Student: The target is a DUF4238 domain-containing protein from Pseudomonadaceae.

Target sequence: MDKFEKLRSKPHLNGPKRQHFVPKFYLEGFTSDGLLAVFDRVSGEIRKQQPQNTAVVGHLYTFEDHQDRKRFDLEVLFSYIEEEAAPILKSLVQGDRISPKDRESFALFLGLAAVRTPAAIAEASSVYAGFEKARSRLMLTDEHRVLELLKKMNGPDADEVLLRKEAHAITTMALEESYDIVVDPGYALQRSLNVWSTVAKELWSRDWMVLHAPGEGQSFLTSDSPVVLTSGSAATRHLPIGYGSSHAQILFSLTSKYVLVASGSLGRTGRADIKVDALRRFNMTIAQDCHRYVMGGNAALVENITTELGLAGTEWRPKSRVEIGRRIKADGTVSIGAYVKRMGT

Starting minibinder: SSFDNKSPEEKESFRKSARSAQREARPPTVLKTITIILHLPKLYSDLPSLKRLFIKDHKNLGFTDVSGKINDKNELIINVLGEQKDSD

Structure prediction before any mutation:
């Protein structure tokens, strides 16, 4: 509580326009000669650039308050989380034991890293548009129910012939699905951030393995979506996945030489060396999960991985879908609702 | 094993830190209008009951400041403020 009290005492009306959604200090762990090789999924090109100019979006976290003032409260909060995480990341890389308090802070950083990105915002947008659509279908696809709603809304003096005509038109639109729903990015960001603490809890509770890349010329990649939710085995790859799933394996490259893998449920921290073929499988998974950018210090590696995956010119797609399903309650009755299914990378 | 190795004290410390961080990430309900955009077919732009149904739907979710309009692009724009009803 006390560490956030200073942030809460005043509105933050000053801050940068250029806002990193992958922290600069983190990207510095992947550079070669101060530069990062960055593959762009849209253009298919690889460019070397400074961390300062990478993963930056204008006013991504800036919101306007009721008085139309630009607020930087989120940027300040995120900078605080990043400042606490930086020395802990270094300790994990060096093999130092981290305190229980440091584990808390790093779990919050990882949870934030999972939910703050353009990919996470786009995922939330897709999910909440899906809930809006599902709810609209439940409301609008039964003409008799629509007519009853219109009667309640318009009172006993309404022209029933007109209401029946309009109820039919509305129901036809809903049954044909002749409309699309889009949720604005600001709302999507708010919804993505609403699950920050839940994602952090799932990461905090797992075993953490810090895996070391083999040999001198081998390195891990990262991306503009650096927390990767994937299945832990081929046997479970077809199953839906969330951060709490027993079969989930969560990847986060710490630097070009180390990846953190969160899995299991014992809350331990361990270390291991890996072989070249495991490193390549991690890099394929990390690159496949990018929203737009794959990044690393070795341009040849970035090119080799992204070419094999055929990423150039492809579109990123949300992994979560909203589905209408049936549920049998404990008393034997059936309920109909909307729920989210997500596939891993 | 399936045993949780974290102490009750560690679990409580994390719960407090996580709640505090989550609270800081929430903007106050009156700081921003949230916009939901429905792209309608042109023939349905004159369905005023549709707008009212979507406004009512969002009010039922607990949003207290819900408005709507249909613009020149045949889009129904629903603006909401807050996540639940104010405690008047």
């Amino acid at each position: 509580m006390d560490k956030f009290e200073k942030l809460r005492s005043k509105p933050h009306l000053n801050g940068p326009k250029r806002q990193h959604f992958v922290p600069k200090f983190y990207l510095e762990g992947f550079t070669s000669d101060g530069l990062l090789a960055v593959f762009d999924r849209v253009s298919g090109e690889i460019r070397k650039q400074q961390p300062q100019n990478t993963a930056v979006v204008g006013h991504l976290y800036t919101f306007e308050d009721h008085q139309d003032r630009k607020r930087f409260d989120l940027e300040v909060l995120f900078s605080y989380i990043e400042e606490e995480a930086a020395p802990i990341l270094k300790s994990l890389v060096q093999g130092d034991r981290i305190s229980p308090k440091d584990r808390e802070s790093f779990a919050l950083f990882l949870g934030l890293a999972a939910v703050r990105t353009p990919a996470a915002i786009a995922e939330a947008s897709s999910v909440y548009a899906g809930f809006e659509k599902a709810r609209s279908r439940l409301m609008l696809t039964d003409e008799h129910r629509v007519l009853e709603l219109l009667k309640k809304m318009n009172g006993p003096d309404a022209d029933e012939v007109l209401l029946r005509k309009e109820a039919h038109a509305i129901t036809t639109m809903a049954l044909e699905e002749s409309y699309d729903i889009v949720v604005d990015p600001g709302y999507a960001l708010q919804r993505s951030l609403n699950v920050w603490s839940t994602v952090a809890k799932e990461l905090w509770s797992r075993d953490w393995m810090v895996l070391h890349a083999p040999g001198e010329g081998q390195s891990f990649l990262t991306s503009d979506s650096p927390v990767v939710l994937t299945s832990g085995s081929a046997a479970t790859r077809h199953l839906p996945i969330g951060y709490g799933s027993s079969h989930a394996q969560i990847l986060f490259s710490l630097t070009s030489k180390y990846v953190l893998v969160a899995s299991g449920s014992l809350g331990r921290t361990g270390r291991a060396d890996i072989k070249v073929d495991a490193l390549r499988r991690f890099n394929m998974t990390i690159a496949q999960d990018c929203h737009r950018y794959v990044m690393g210090g070795n341009a040849a590696l970035v090119e080799n991985i992204t070419t094999e995956l055929g990423l150039a010119g492809t579109e990123w797609r949300p992994k979560s879908r909203v589905e209408i399903g049936r549920r049998i309650k404990a008393d034997g009755t059936v309920s109909i609702g909307a729920y989210v299914k997500r596939m891993g990378t | 094993s399936s045993f949780d190795n974290k102490s009750p004290e560690e679990k409580e410390s994390f719960r407090k830190s996580a709640r505090s961080a989550q609270r800081e990430a929430r903007p106050p309900t009156v700081l921003k209008t949230i916009t939901i955009i429905l792209h309608l077919p042109k023939l349905y732009s004159d369905l005023p009951s549709l707008k009212r149904l979507f406004i009512k739907d969002h009010k039922n979710l607990g949003f207290t400041d819900v408005s709507g309009k249909i613009n020149d692009k045949n889009e129904l724009i629903i603006n909401v403020l807050g996540e639940q009803k104010d405690s008047d």

Tutor: Every structure and binding outcome here is a computed prediction, not a measurement.

Student: The first mutant is E24A/L38P. Binder E24, in helix 1, touches target L77 and forms a salt bridge with R8; binder L38, in strand 1, touches target I181. Is this variant predicted to bind worse?

Tutor: No, far better in the prediction, so it becomes the working design. A24 keeps target L77, binder R23 now meets target R8, and P38 grazes target S178 and Y179. Strand 1 shifts along the target, perhaps to a better fit, but neither substitution can be credited alone.

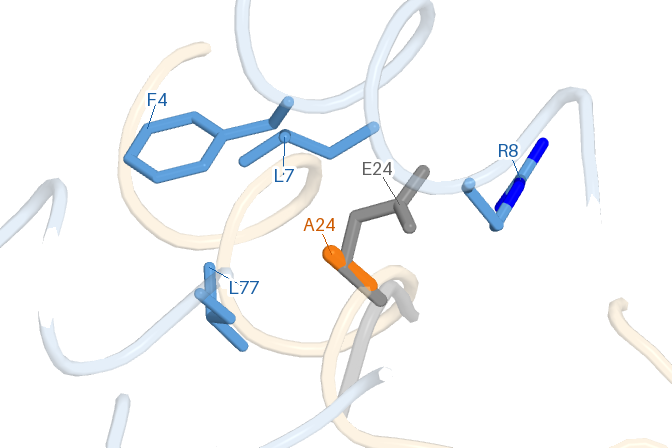
E24A beside target F4, L7, R8 and L77, with the old side chain gray, the new one orange and target residues blue. Here and below, any dashes link polar atoms that lie close in one sampled model; the text follows the consensus of the predictions, so the two can differ.

Student: Binder H39, in a loop, hydrogen-bonds to target D180, and H58, in helix 2, to target E132 and R135. Would H39K/H58F disrupt binding?

Tutor: No, predicted binding looks undisturbed, and the working design stays. K39 forms a salt bridge with D180, while F58 rests against E132 and R135. These contacts may make up for the lost hydrogen bonds.

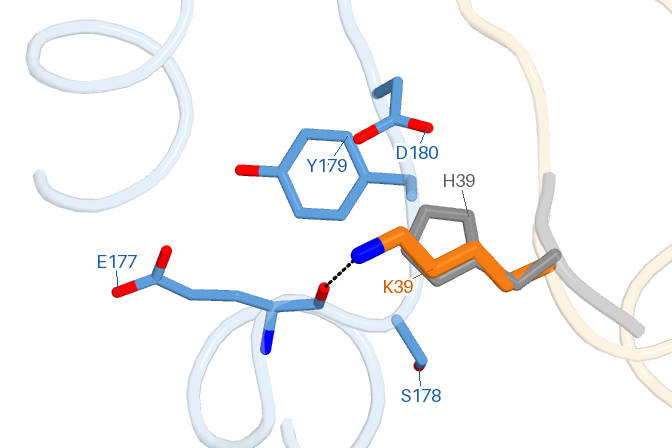
H39K beside target E177, S178, Y179 and D180.

Student: Binder F14, in helix 1, lies against target E104, A200, K201 and W204; F54, in helix 2, meets target S136, L140 and I181. Explain what F14Q/F54A does to binding.

Tutor: It leaves predicted binding about unchanged, and is not kept. Q14 retains all those partners except A200, while A54 makes no lasting contact. Apparently neither ring is essential.

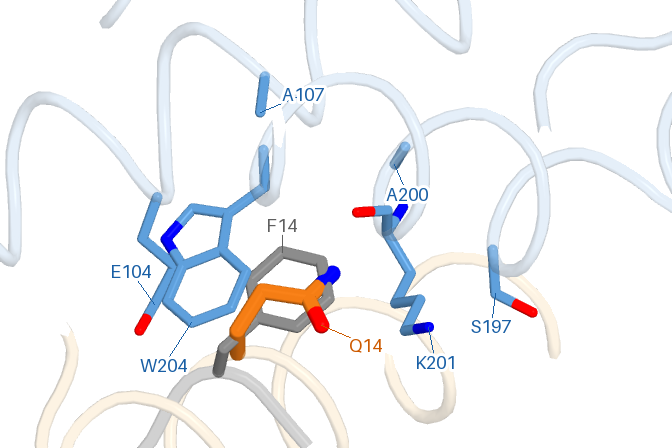
F14Q beside target E104, A200, K201 and W204.

Student: In strand 1, binder K32 touches target Y187 and forms a salt bridge with E132, which binder I34 also touches. In what direction, if any, would K32R/I34V move binding?

Tutor: Downward, in the prediction. R32 keeps Y187 but loses the salt bridge despite its positive charge, and V34 still reaches E132. The lost pairing may be responsible, though the smaller valine could contribute.

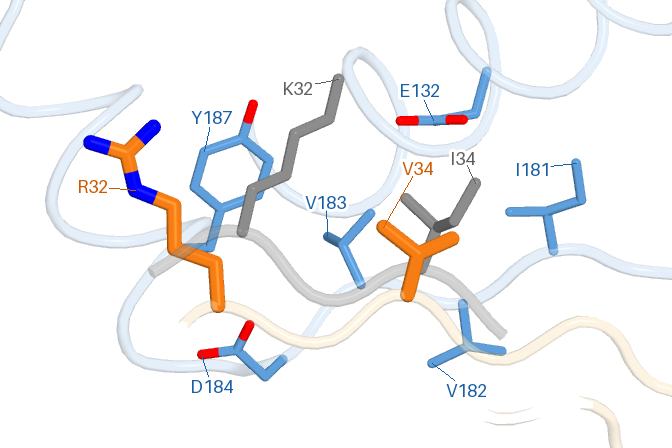
K32R/I34V beside target E132, V183, D184 and Y187.

Student: Binder I34 touches target E132, and H39 lies along target S178, Y179 and D180. Judge the I34L/H39E variant: does binding drop?

Tutor: Yes, predicted binding drops. L34 adds target V183, but E39 loses Y179 and D180. Glutamate may be repelled by D180, which both histidine and lysine engage. The change at position 34 could also matter.

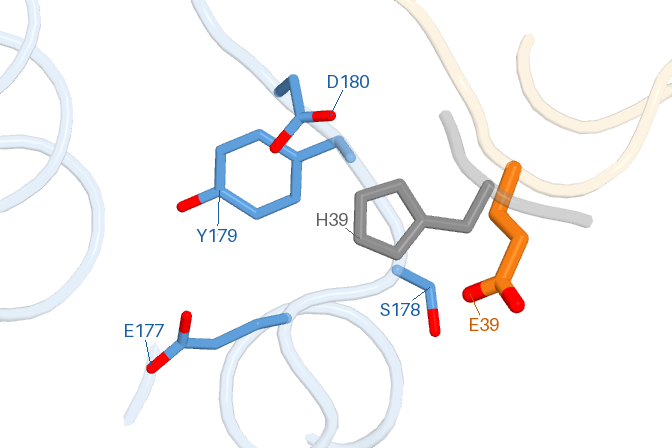
H39E beside target E177, S178, Y179 and D180.

Student: Binder F14 sits by target A200 and W204, and I36, in strand 1, on target Y179 and I181. Suppose I say F14I/I36V would impair recognition. True?

Tutor: Not true; predicted recognition stays steady, and the working design stands. I14 loses A200 and V36 loses I181, but the remaining hydrophobic contacts seem sufficient.

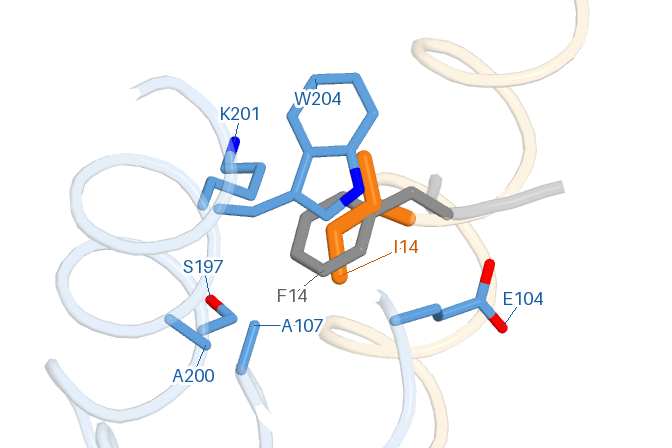
F14I beside target E104, A200, K201 and W204.

Student: Binder L50, in helix 2, nestles against target I170 and M173, while D86, in a loop, forms a salt bridge with target R8. Is L50E/D86R going to bind worse?

Tutor: Yes, it is predicted to bind far worse. Neither new residue holds on to the target. A charged glutamate probably suits that hydrophobic patch poorly, and arginine cannot replace an acid opposite R8. Either could drive the loss.

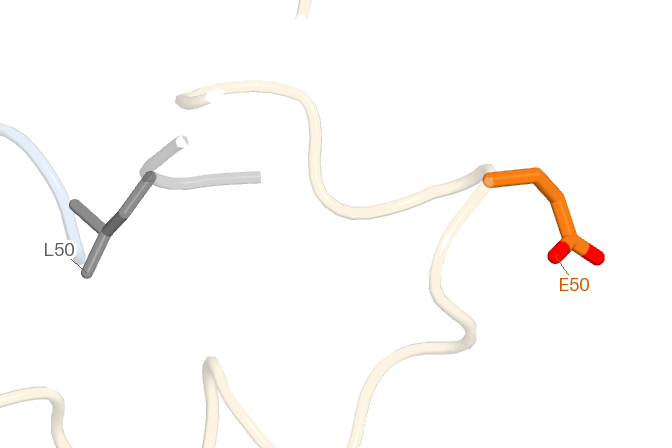
L50E, with the old binder laid onto the new pose.

Student: Binder F14 touches target E104, A200, K201 and W204, and L50 covers target I170 and M173. Would F14D/L50A disrupt binding?

Tutor: Yes, predicted binding is severely disrupted. D14 keeps only E104, putting like charges together, and A50 only skims target E166 and I170. Both mutants lacking L50 fare badly, suggesting its hydrophobic bulk matters, though each carries another plausible cause.

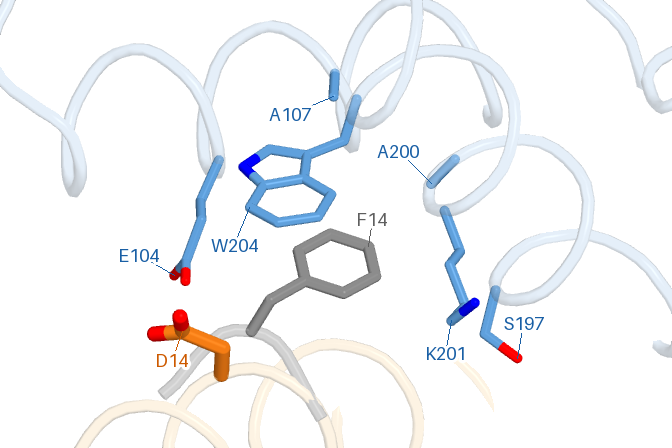
F14D beside target E104, A200, K201 and W204.

Student: In helix 1, binder A21 touches target F4, L108 and W196, and binder A25 also meets W196. What does A21S/A25P do to binding?

Tutor: It impairs predicted binding. S21 hardly reaches L108 and W196, and P25 contacts target D73 instead. A hydroxyl may be unwelcome among these nonpolar residues, and proline, lacking a backbone NH, may distort the helix.

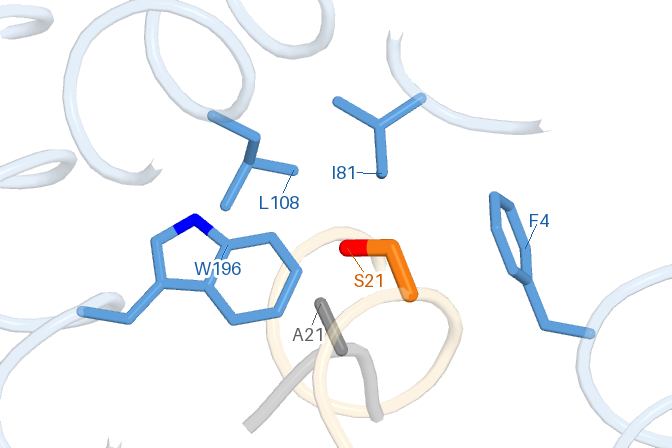
A21S beside target F4, I81, L108 and W196.

Student: Binder N5, in a loop, brushes target L266, and A21 faces target F4, L108 and W196. Which way, if any, would N5V/A21L move binding?

Tutor: Neither way; predicted binding stays put, as does the working design. V5 has no stable contact, while L21 adds target L77 and I81. There seems to be room for a larger nonpolar residue, though the pair brings no net benefit.

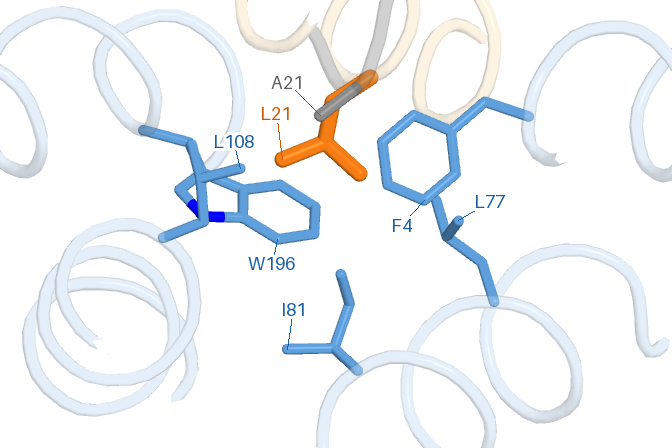
A21L beside target F4, L77, I81, L108 and W196.

Student: In strand 1, binder I37 makes a backbone hydrogen bond with target D180, and P38 grazes target S178 and Y179. Judge I37K/P38L: does binding drop?

Tutor: Yes, it drops in the prediction. K37 keeps the backbone bond and L38 grazes the same residues, so these contacts don't explain it. Proline may help position the following segment, since binder L43 loses target M173.

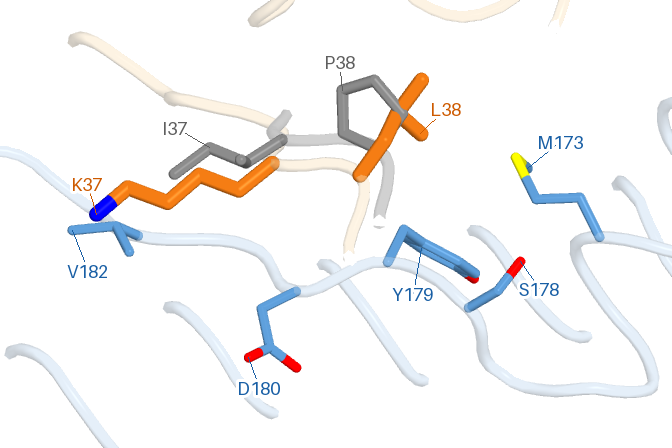
I37K/P38L beside target M173, S178, Y179, D180 and V182.

Student: Binder S2, in a loop, lightly touches target S265, and L31, in strand 1, skims target D184 and Y187. S2T/L31Y would impair recognition: true?

Tutor: Not true; computed recognition stays steady, and neither substitution is kept. Both new residues retain those faint contacts, and Y31 also brushes target E64, D65 and H66. These positions look peripheral.

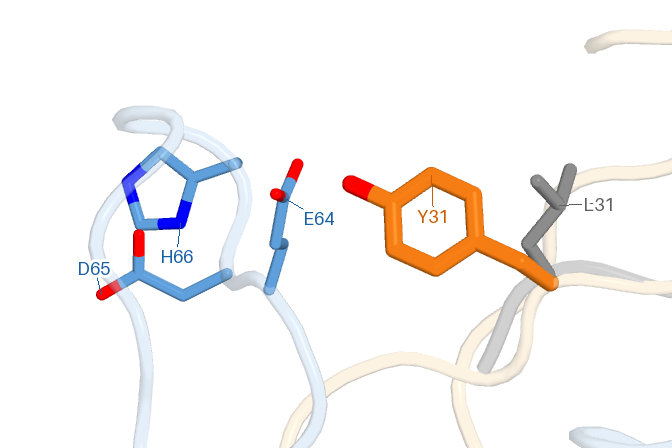
L31Y beside target E64, D65 and H66.

Student: Binder F14 rests on the target patch around W204, and R26, in a loop, just reaches target N194. Is F14Y/R26K going to bind worse?

Tutor: No, about equally in the prediction, so the working design stays. Y14 keeps phenylalanine's partners and hydrogen-bonds to the target backbone at E104 and L108; K26 grazes target Q190. Both substitutions are conservative, which may explain the tolerance.

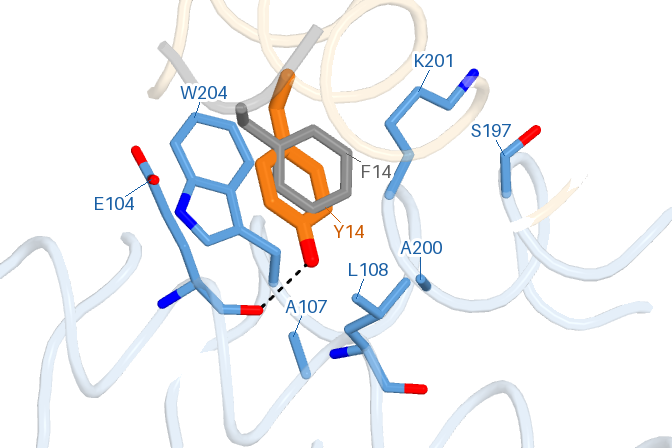
F14Y beside target E104, L108, A200, K201 and W204.

Student: Binder D46, in helix 2, sits near the like charge of target E166, and G82, in strand 3, has no lasting contact. In what direction, if any, would D46I/G82V move binding?

Tutor: Upward, by prediction, and this becomes the working design. I46 settles against target A169 and I170, and V82 against target Y187. Relieving repulsion and covering nonpolar surface probably help, but the substitutions' shares cannot be separated.

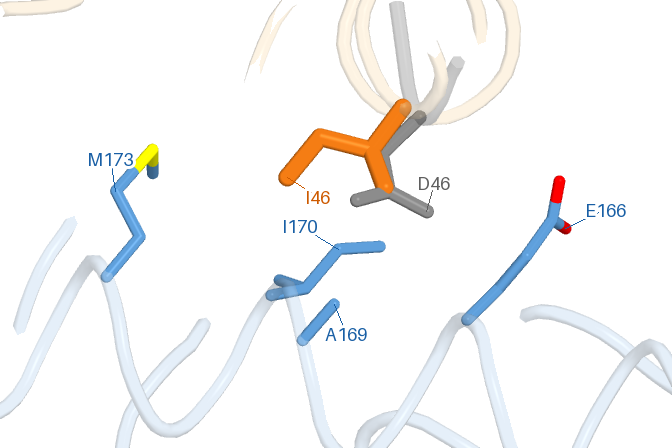
D46I beside target E166, A169, I170 and M173.

Student: Binder F14 still occupies the target's W204 patch, while F54 now touches target S136. Judge F14M/F54I: does binding drop?

Tutor: No, predicted binding holds steady, and the mutant is not carried forward. M14 adds target A107 and L108, and I54 only brushes target M139. Flexible methionine seems an adequate replacement for the ring.

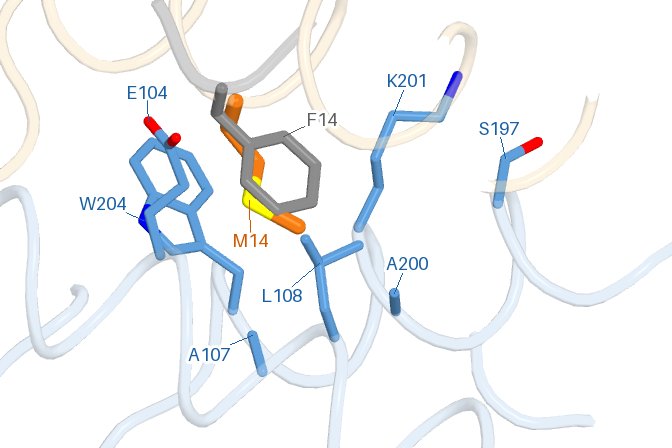
F14M beside target E104, A107, L108 and W204.

Student: Binder N5 skims target L266, G267 and R268, and I37 pairs with the backbone of target D180. Would N5Y/I37K disrupt binding?

Tutor: No, modelled binding looks undisturbed, and the working design stays. Y5 meets target P100 and R103 and hydrogen-bonds to the backbone of I98, while binder K37 keeps its pairing. This points toward P38L as the cause of the I37K/P38L loss, unless Y5 masks a cost here.

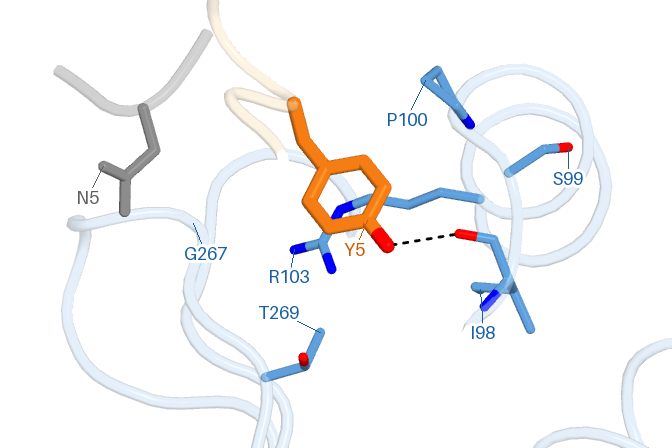
N5Y beside target I98, P100, R103 and G267, with the old binder laid onto the new pose.

Student: Which design is best overall?

Tutor: The one carrying E24A/L38P/D46I/G82V, which is predicted to bind far better than the start, with a confidently modelled interface.

Its sequence: SSFDNKSPEEKESFRKSARSAQRAARPPTVLKTITIIPHLPKLYSILPSLKRLFIKDHKNLGFTDVSGKINDKNELIINVLVEQKDSD

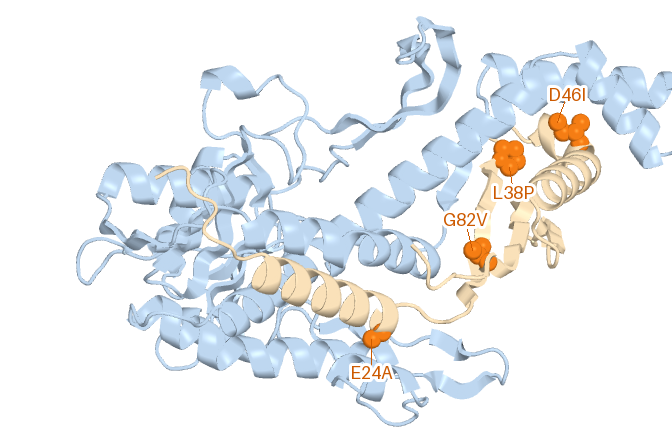
The final complex, with the target pale blue, the binder pale orange and side chains that differ from the start as orange spheres.

Student: What does this target want from a binder?

Tutor: The predictions favor nonpolar helix faces on either side of a paired strand, although paired substitutions make each position's role an inference.

On binder helix 2, they favor hydrophobic I46 and L50 against target A169, I170 and M173, while position 54 tolerates smaller residues. On helix 1, they favor a sizeable uncharged residue at 14 against target W204, alanine or leucine at 21 against target W196, and alanines at 24 and 25.

Binder strand 1 pairs its backbone with target D180, V182 and D184. Around it, the predictions favor K32 and I34 by target E132, proline at 38, histidine or lysine at 39 by target D180, and V82 on target Y187.

They argue against acids at binder positions 14, 39 and 46, which lie near target acids, against shrinking or charging L50 or reversing the charge of D86, and against serine at 21 combined with proline at 25.